# Substitutions in a minibinder against a bacterial SRPBCC protein

The target was a bacterial SRPBCC family protein, possibly a single domain of it. The site was mostly helical and hydrophobic, with polar residues at its edges. All structures and binding effects were computational predictions, not experimental measurements.

Target sequence: MAVLNVHERRIPAPAERVGALLDGLAGDDDPLWPLATWPRMGFDRGLRVGSRGGHGPIGYSVTDYVPGRWVRFRFSAPSGFDGYHEFTVGPEEEGGTVLRHVIAMRLHGSARLSWPLAFRWLHDALLEECLDRAVLAFEPARRGRRTWSPYVRLLRCLTSQTAARGKRSTPETWSCPTPAAREASASSASGR

Starting binder, 64 residues: MKFKFKSPKDFARQFFNDPEVRKEFKEKVKEVFGDDDEDGDDLEELFVEVIAELLKDFYGLDDN

The binder's three helices lay against target stretches Ser110 to Leu122 and Pro150 to Thr159. Each mutant was made from and compared with the parent, the best design so far.

## 1. Leucine 54 to tyrosine

Binder Leu54, in helix 3, packed against target Ala118, Phe119 and Thr159. Under this substitution, interaction with the target was predicted to be disfavoured. Tyrosine added target Leu122 and Leu155, hydrogen bonding to the latter's backbone, but binder Phe58 and Tyr59 lost contacts. Accommodating the hydroxyl may have displaced them.

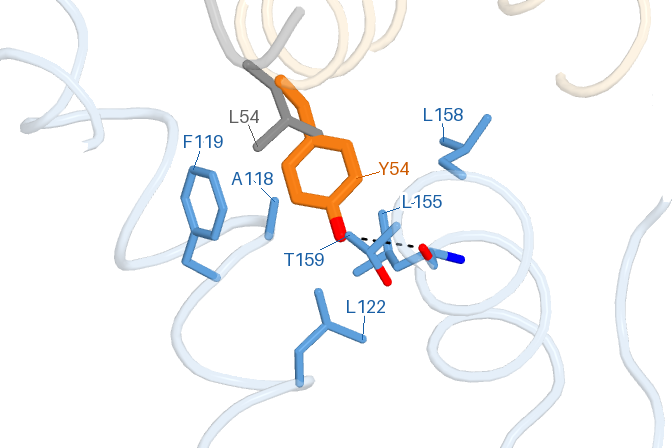
Leucine 54 (gray) to tyrosine (orange), with target residues including Phe119, Leu122 and Leu155 in blue. The close-ups each come from a single predicted structure, whose polar contacts are dashed; only those that persist from model to model count as bonds in the text.

## 2. Phenylalanine 58 to methionine

Binder Phe58, in helix 3, touched target Pro57, Phe119 and Thr159. The modelled mutant was seemingly a much weaker binder. Methionine reached target Thr162 but lost Phe119, as did binder Asp57, suggesting that ring-to-ring packing supported this region.

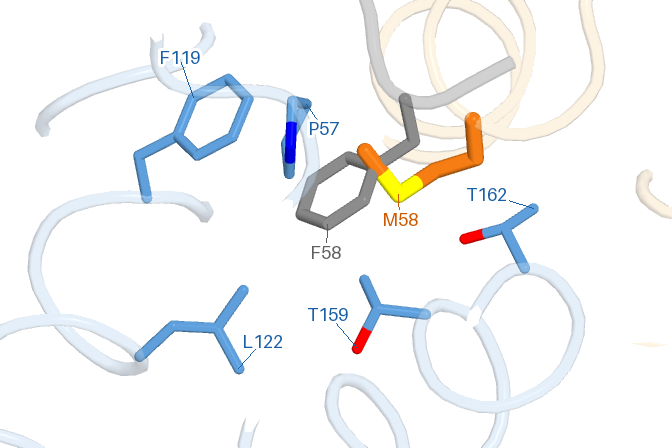
Phenylalanine 58 to methionine, with target Pro57, Phe119 and Thr159.

## 3. Methionine 1 to leucine

The binder's terminal Met1 had no steady target contact. With leucine in place, predicted binding was about the same as the parent's. Leucine only grazed target Ser175 and Cys176, and the parent was kept.

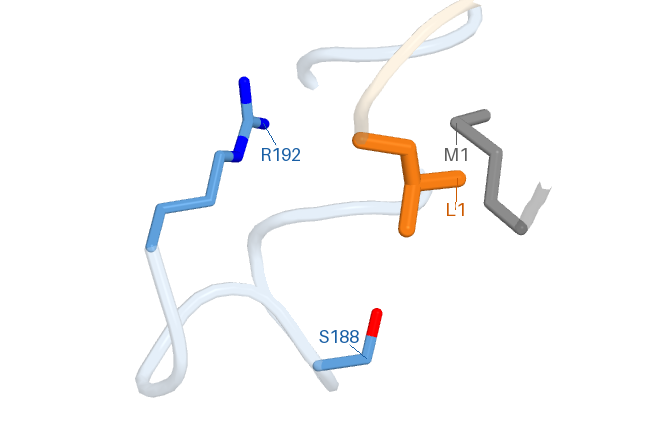
Methionine 1 to leucine near target Ser188 and Arg192, with the old binder laid onto the new pose.

## 4. Phenylalanine 25 to tyrosine

Binder Phe25, in helix 2, rested on target Leu117 and Tyr151. Interaction was predicted to be disfavoured in this mutant. Unchanged contacts left the loss unexplained, although burying a hydroxyl can be costly.

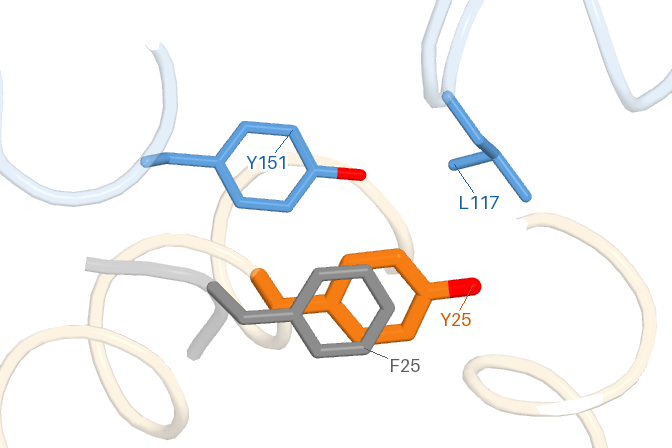
Phenylalanine 25 to tyrosine, with target Leu117 and Tyr151.

## 5. Phenylalanine 3 to tyrosine, lysine 28 to glutamate, tyrosine 59 to leucine

Binder Phe3 brushed target Trp174, and Lys28 in helix 2 lay against target Trp121 and Tyr151. Binder Tyr59, in helix 3, touched target Thr159 and hydrogen bonded to the backbone of Leu158 and Gln161. The modelled mutant appeared a far weaker binder. It could not be placed reliably, and no single substitution could be blamed.

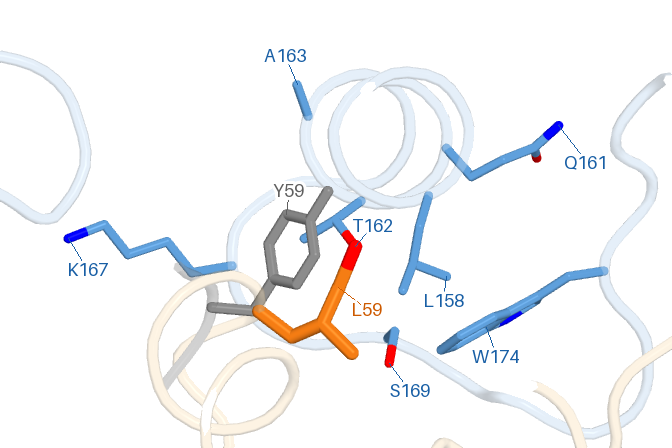
Tyrosine 59 to leucine, with target Leu158, Gln161 and Trp174.

## 6. Lysine 28 to leucine

Binder Lys28 lay against target Trp121 and Tyr151. With leucine there, predicted binding was weaker than the parent's. Leucine kept both and added target Leu117, but binder Glu53 lost its hydrogen bond to target Ser110. A flexible, positively charged chain probably suited these rings better.

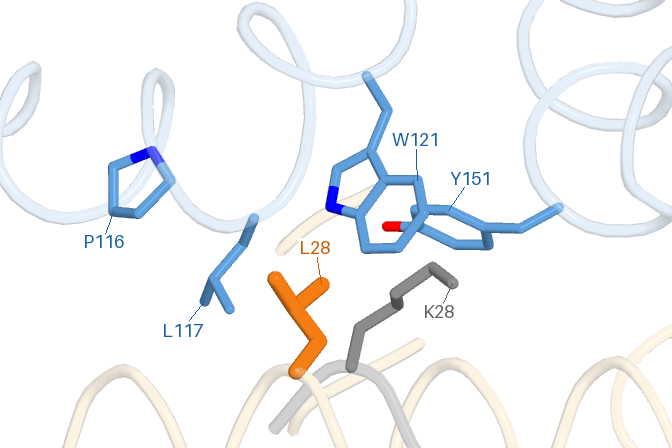
Lysine 28 to leucine, with target Leu117, Trp121 and Tyr151.

## 7. Glutamate 53 to tyrosine

Binder Glu53, in helix 3, hydrogen bonded to target Ser110. Under this substitution, interaction was predicted to be strongly disfavoured. No dependable pose emerged; perhaps the ring was too bulky for this polar edge.

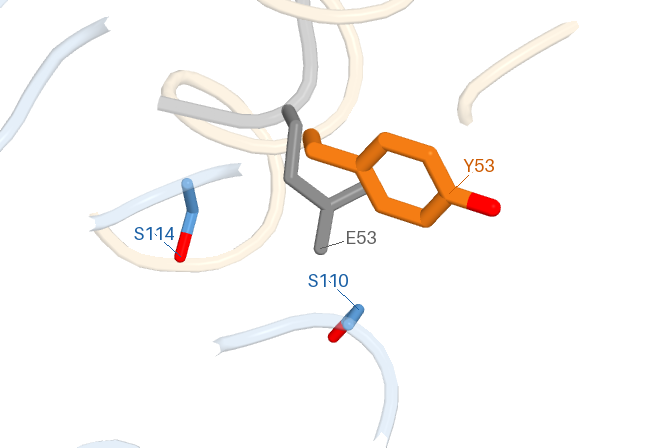
Glutamate 53 to tyrosine, with target Ser110 and Ser114.

## 8. Lysine 28 to tyrosine, valine 48 to isoleucine, tyrosine 59 to phenylalanine

Binder Lys28 touched target Trp121 and Tyr151, Val48 in helix 3 had no steady partner, and Tyr59 bonded to the target backbone. In the model, the mutant was seemingly a much weaker binder. Its placement was uncertain. Phenylalanine lacks tyrosine's hydrogen-bonding hydroxyl, but that effect was not isolated.

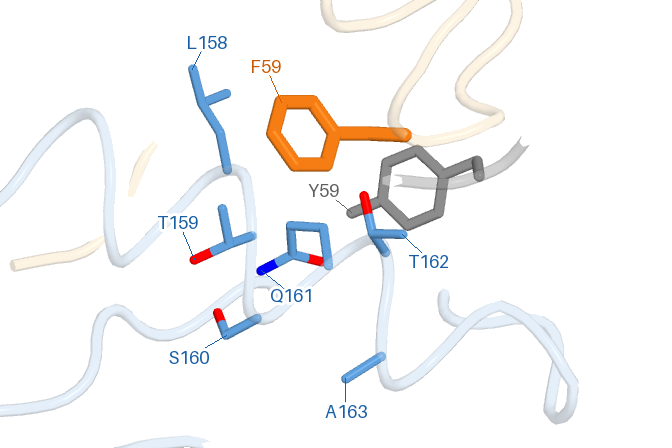
Tyrosine 59 to phenylalanine, with target Leu158, Thr159 and Gln161.

## 9. Phenylalanine 5 to tyrosine

Binder Phe5, in helix 1, made no lasting target contact. With tyrosine in place, predicted binding roughly matched the parent's. Tyrosine found no steady partner either and was not kept.

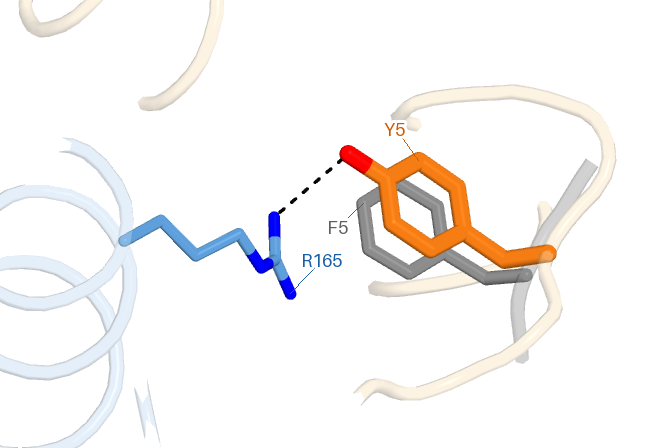
Phenylalanine 5 to tyrosine, with target Arg165.

## 10. Lysine 28 to tryptophan

Binder Lys28 packed against target Trp121 and Tyr151. Interaction was predicted to be heavily disfavoured with tryptophan, and the pose was unreliable. As with leucine, losing lysine's charge and flexibility may have mattered, here compounded by bulk.

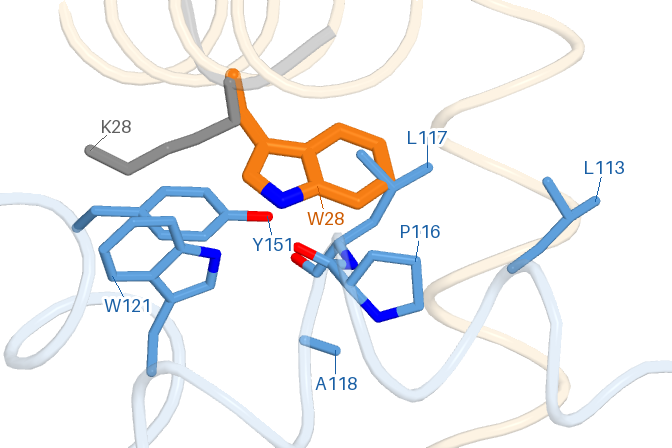
Lysine 28 to tryptophan, laid onto the parent's pose, with target Leu117, Trp121 and Tyr151.

## 11. Valine 29 to leucine

Binder Val29, in helix 2, only skimmed target Leu117. The modelled mutant was seemingly a weaker binder. Leucine packed more fully there, but binder Glu53 lost its bond to target Ser110, possibly because the extra volume nudged the helices.

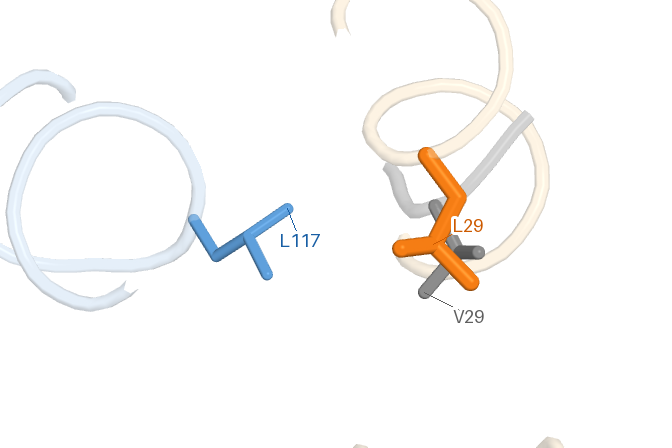
Valine 29 to leucine, with target Leu117.

## 12. Valine 21 to isoleucine

Binder Val21, in helix 2, touched target Leu154. With isoleucine in place, predicted binding was stronger, and this mutant became the parent. Isoleucine also reached target Pro150 and Tyr151, while binder Met1 met target Cys176. The extra carbon probably filled hydrophobic space while preserving valine's branching.

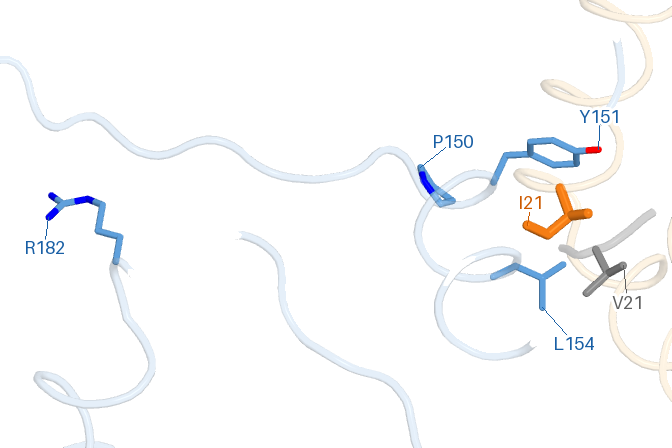
Valine 21 to isoleucine, with target Pro150, Tyr151 and Leu154.

## 13. Lysine 2 to methionine, phenylalanine 3 to histidine, phenylalanine 25 to tyrosine

Binder Lys2 and Phe3, in the terminal loop, grazed target Trp174 and its neighbours, while Phe25 touched target Leu117 and Tyr151. Under these substitutions, interaction was predicted to be disfavoured. Binder Met2 met target Ser175 and Pro177, and binder His3 made a backbone hydrogen bond with target Cys176. However, binder Tyr25 lost target Leu117, and binder Phe47 lost target Leu154. Tyr25, already unfavourable alone, may have contributed.

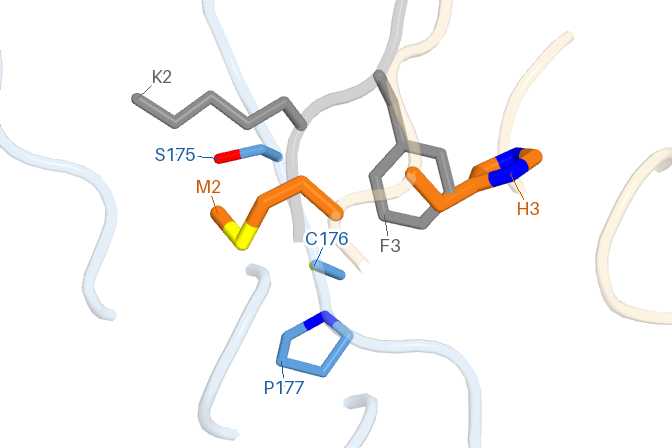
Lysine 2 to methionine and phenylalanine 3 to histidine, with target Ser175, Cys176 and Pro177 and the old binder laid onto the new pose.

## 14. Leucine 61 to valine

Binder Leu61, in the tail, touched target Arg168 and Ser169. The modelled mutant was seemingly no different as a binder, so the parent stayed. Valine kept only Ser169, suggesting that the arginine contact mattered little.

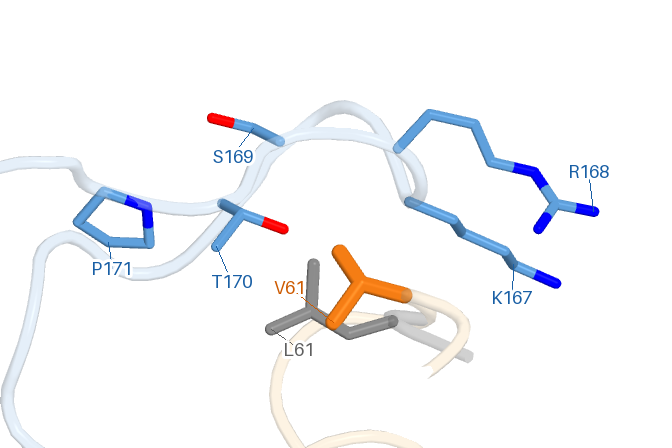
Leucine 61 to valine, with target Arg168 and Ser169.

## 15. Valine 29 to tryptophan, glutamate 31 to tyrosine, phenylalanine 58 to valine

Binder Val29 skimmed target Leu117, Glu31 in helix 2 formed a salt bridge with target Arg120, and Phe58 touched target Pro57, Phe119 and Thr159. With all three replaced, predicted binding was far weaker. The salt bridge vanished, and binder Trp29 packed against target Leu117 while binder Leu46 lost it. Binder Val58 kept the same partners with a smaller side chain. Any of these could have contributed.

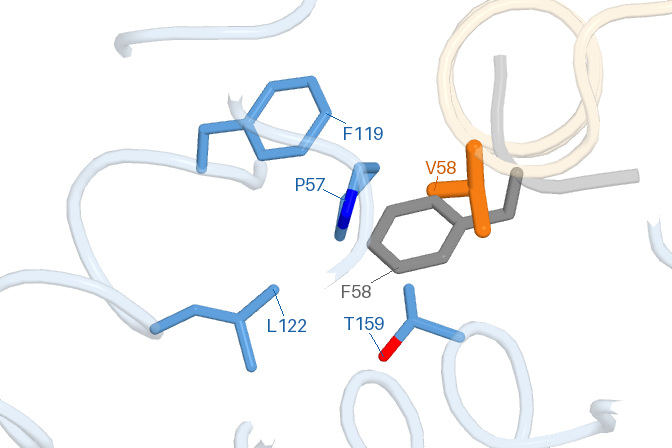
Phenylalanine 58 to valine, with target Pro57, Phe119 and Thr159.

## 16. Proline 8 to leucine, glutamate 24 to aspartate, leucine 54 to phenylalanine

Binder Pro8, in helix 1, had no steady target contact. Binder Glu24, in helix 2, hydrogen bonded to target Ser149 and the Tyr151 backbone, and binder Leu54 touched target Ala118, Phe119 and Thr159. Interaction was predicted to be favoured, making this mutant the parent.

The pose shifted. Binder Leu8 stayed off the interface, Asp24 kept the hydrogen bonds and added target Pro150, and Lys28 gained a bond to target Ser149. Binder Phe54 reached target Leu122 and Leu155, as tyrosine had, but without a hydroxyl to accommodate. That plausibly helped, though the substitutions came together.

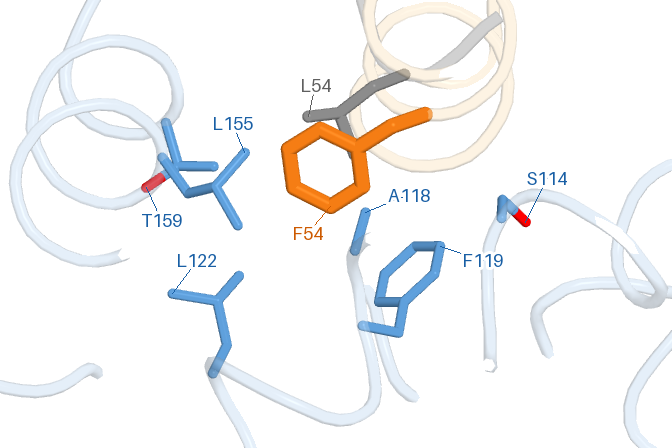
Leucine 54 to phenylalanine, with target Phe119, Leu122 and Leu155.

## 17. Aspartate 24 to glutamate

Binder Asp24 bonded to target Ser149 and the Tyr151 backbone and packed against Pro150 and Tyr151. The modelled reversion was seemingly a weaker binder. Glutamate kept these contacts, but surrounding packing rearranged and binder Lys28 lost its bond to target Ser149. The shorter aspartate probably suited this polar cluster better.

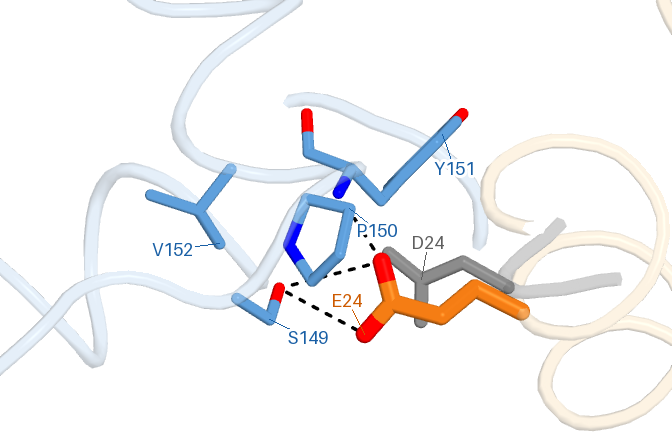
Aspartate 24 to glutamate, with target Ser149, Pro150 and Tyr151.

## The best design

Mutant 16 was best overall, carrying Leu8, Ile21, Asp24 and Phe54. It was predicted to bind far better than the starting design, with a confidently modelled interface.

Final sequence: MKFKFKSLKDFARQFFNDPEIRKDFKEKVKEVFGDDDEDGDDLEELFVEVIAEFLKDFYGLDDN

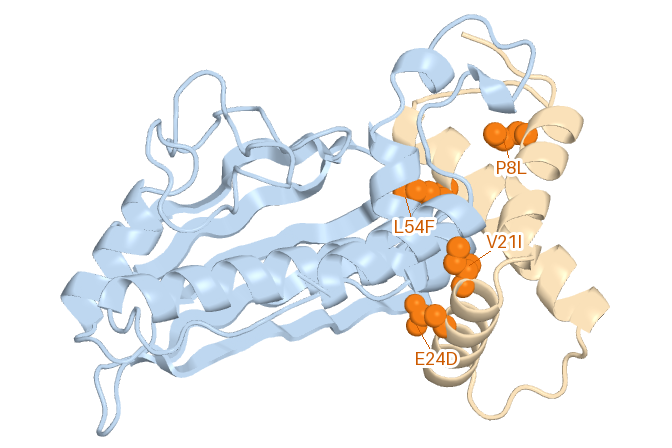
The final complex, with the target pale blue, the binder pale orange and side chains differing from the start as orange spheres.

## What this target wants from a binder

The predictions favoured hydrophobic coverage of both target stretches. Binder Phe54 and Phe58 packed around target Phe119 and Thr159, while binder Val29, Val32, Phe33, Leu46 and Val50 surrounded target Leu117. Binder Phe11, Phe15, Ile21, Phe25, Phe47 and Ile51 together covered target Tyr151, Leu154 and Leu158. Isoleucine was preferred to valine at 21, and phenylalanine to methionine at 58.

At the edges, the models favoured a short acid at binder position 24 and lysine at 28, both bonding to target Ser149. Binder Glu31 and Asp18 paired with target Arg120 and Arg182, respectively, binder Asp57 bonded to target Ser110 and Ser114, and binder Tyr59 to the target Leu158 backbone.

The predictions argued against tyrosine at binder positions 25, 53 and 54, leucine or tryptophan at 28, and extra bulk at 29. Single substitutions at 1, 5 and 61 changed little. New contacts often failed to help when established ones were lost elsewhere.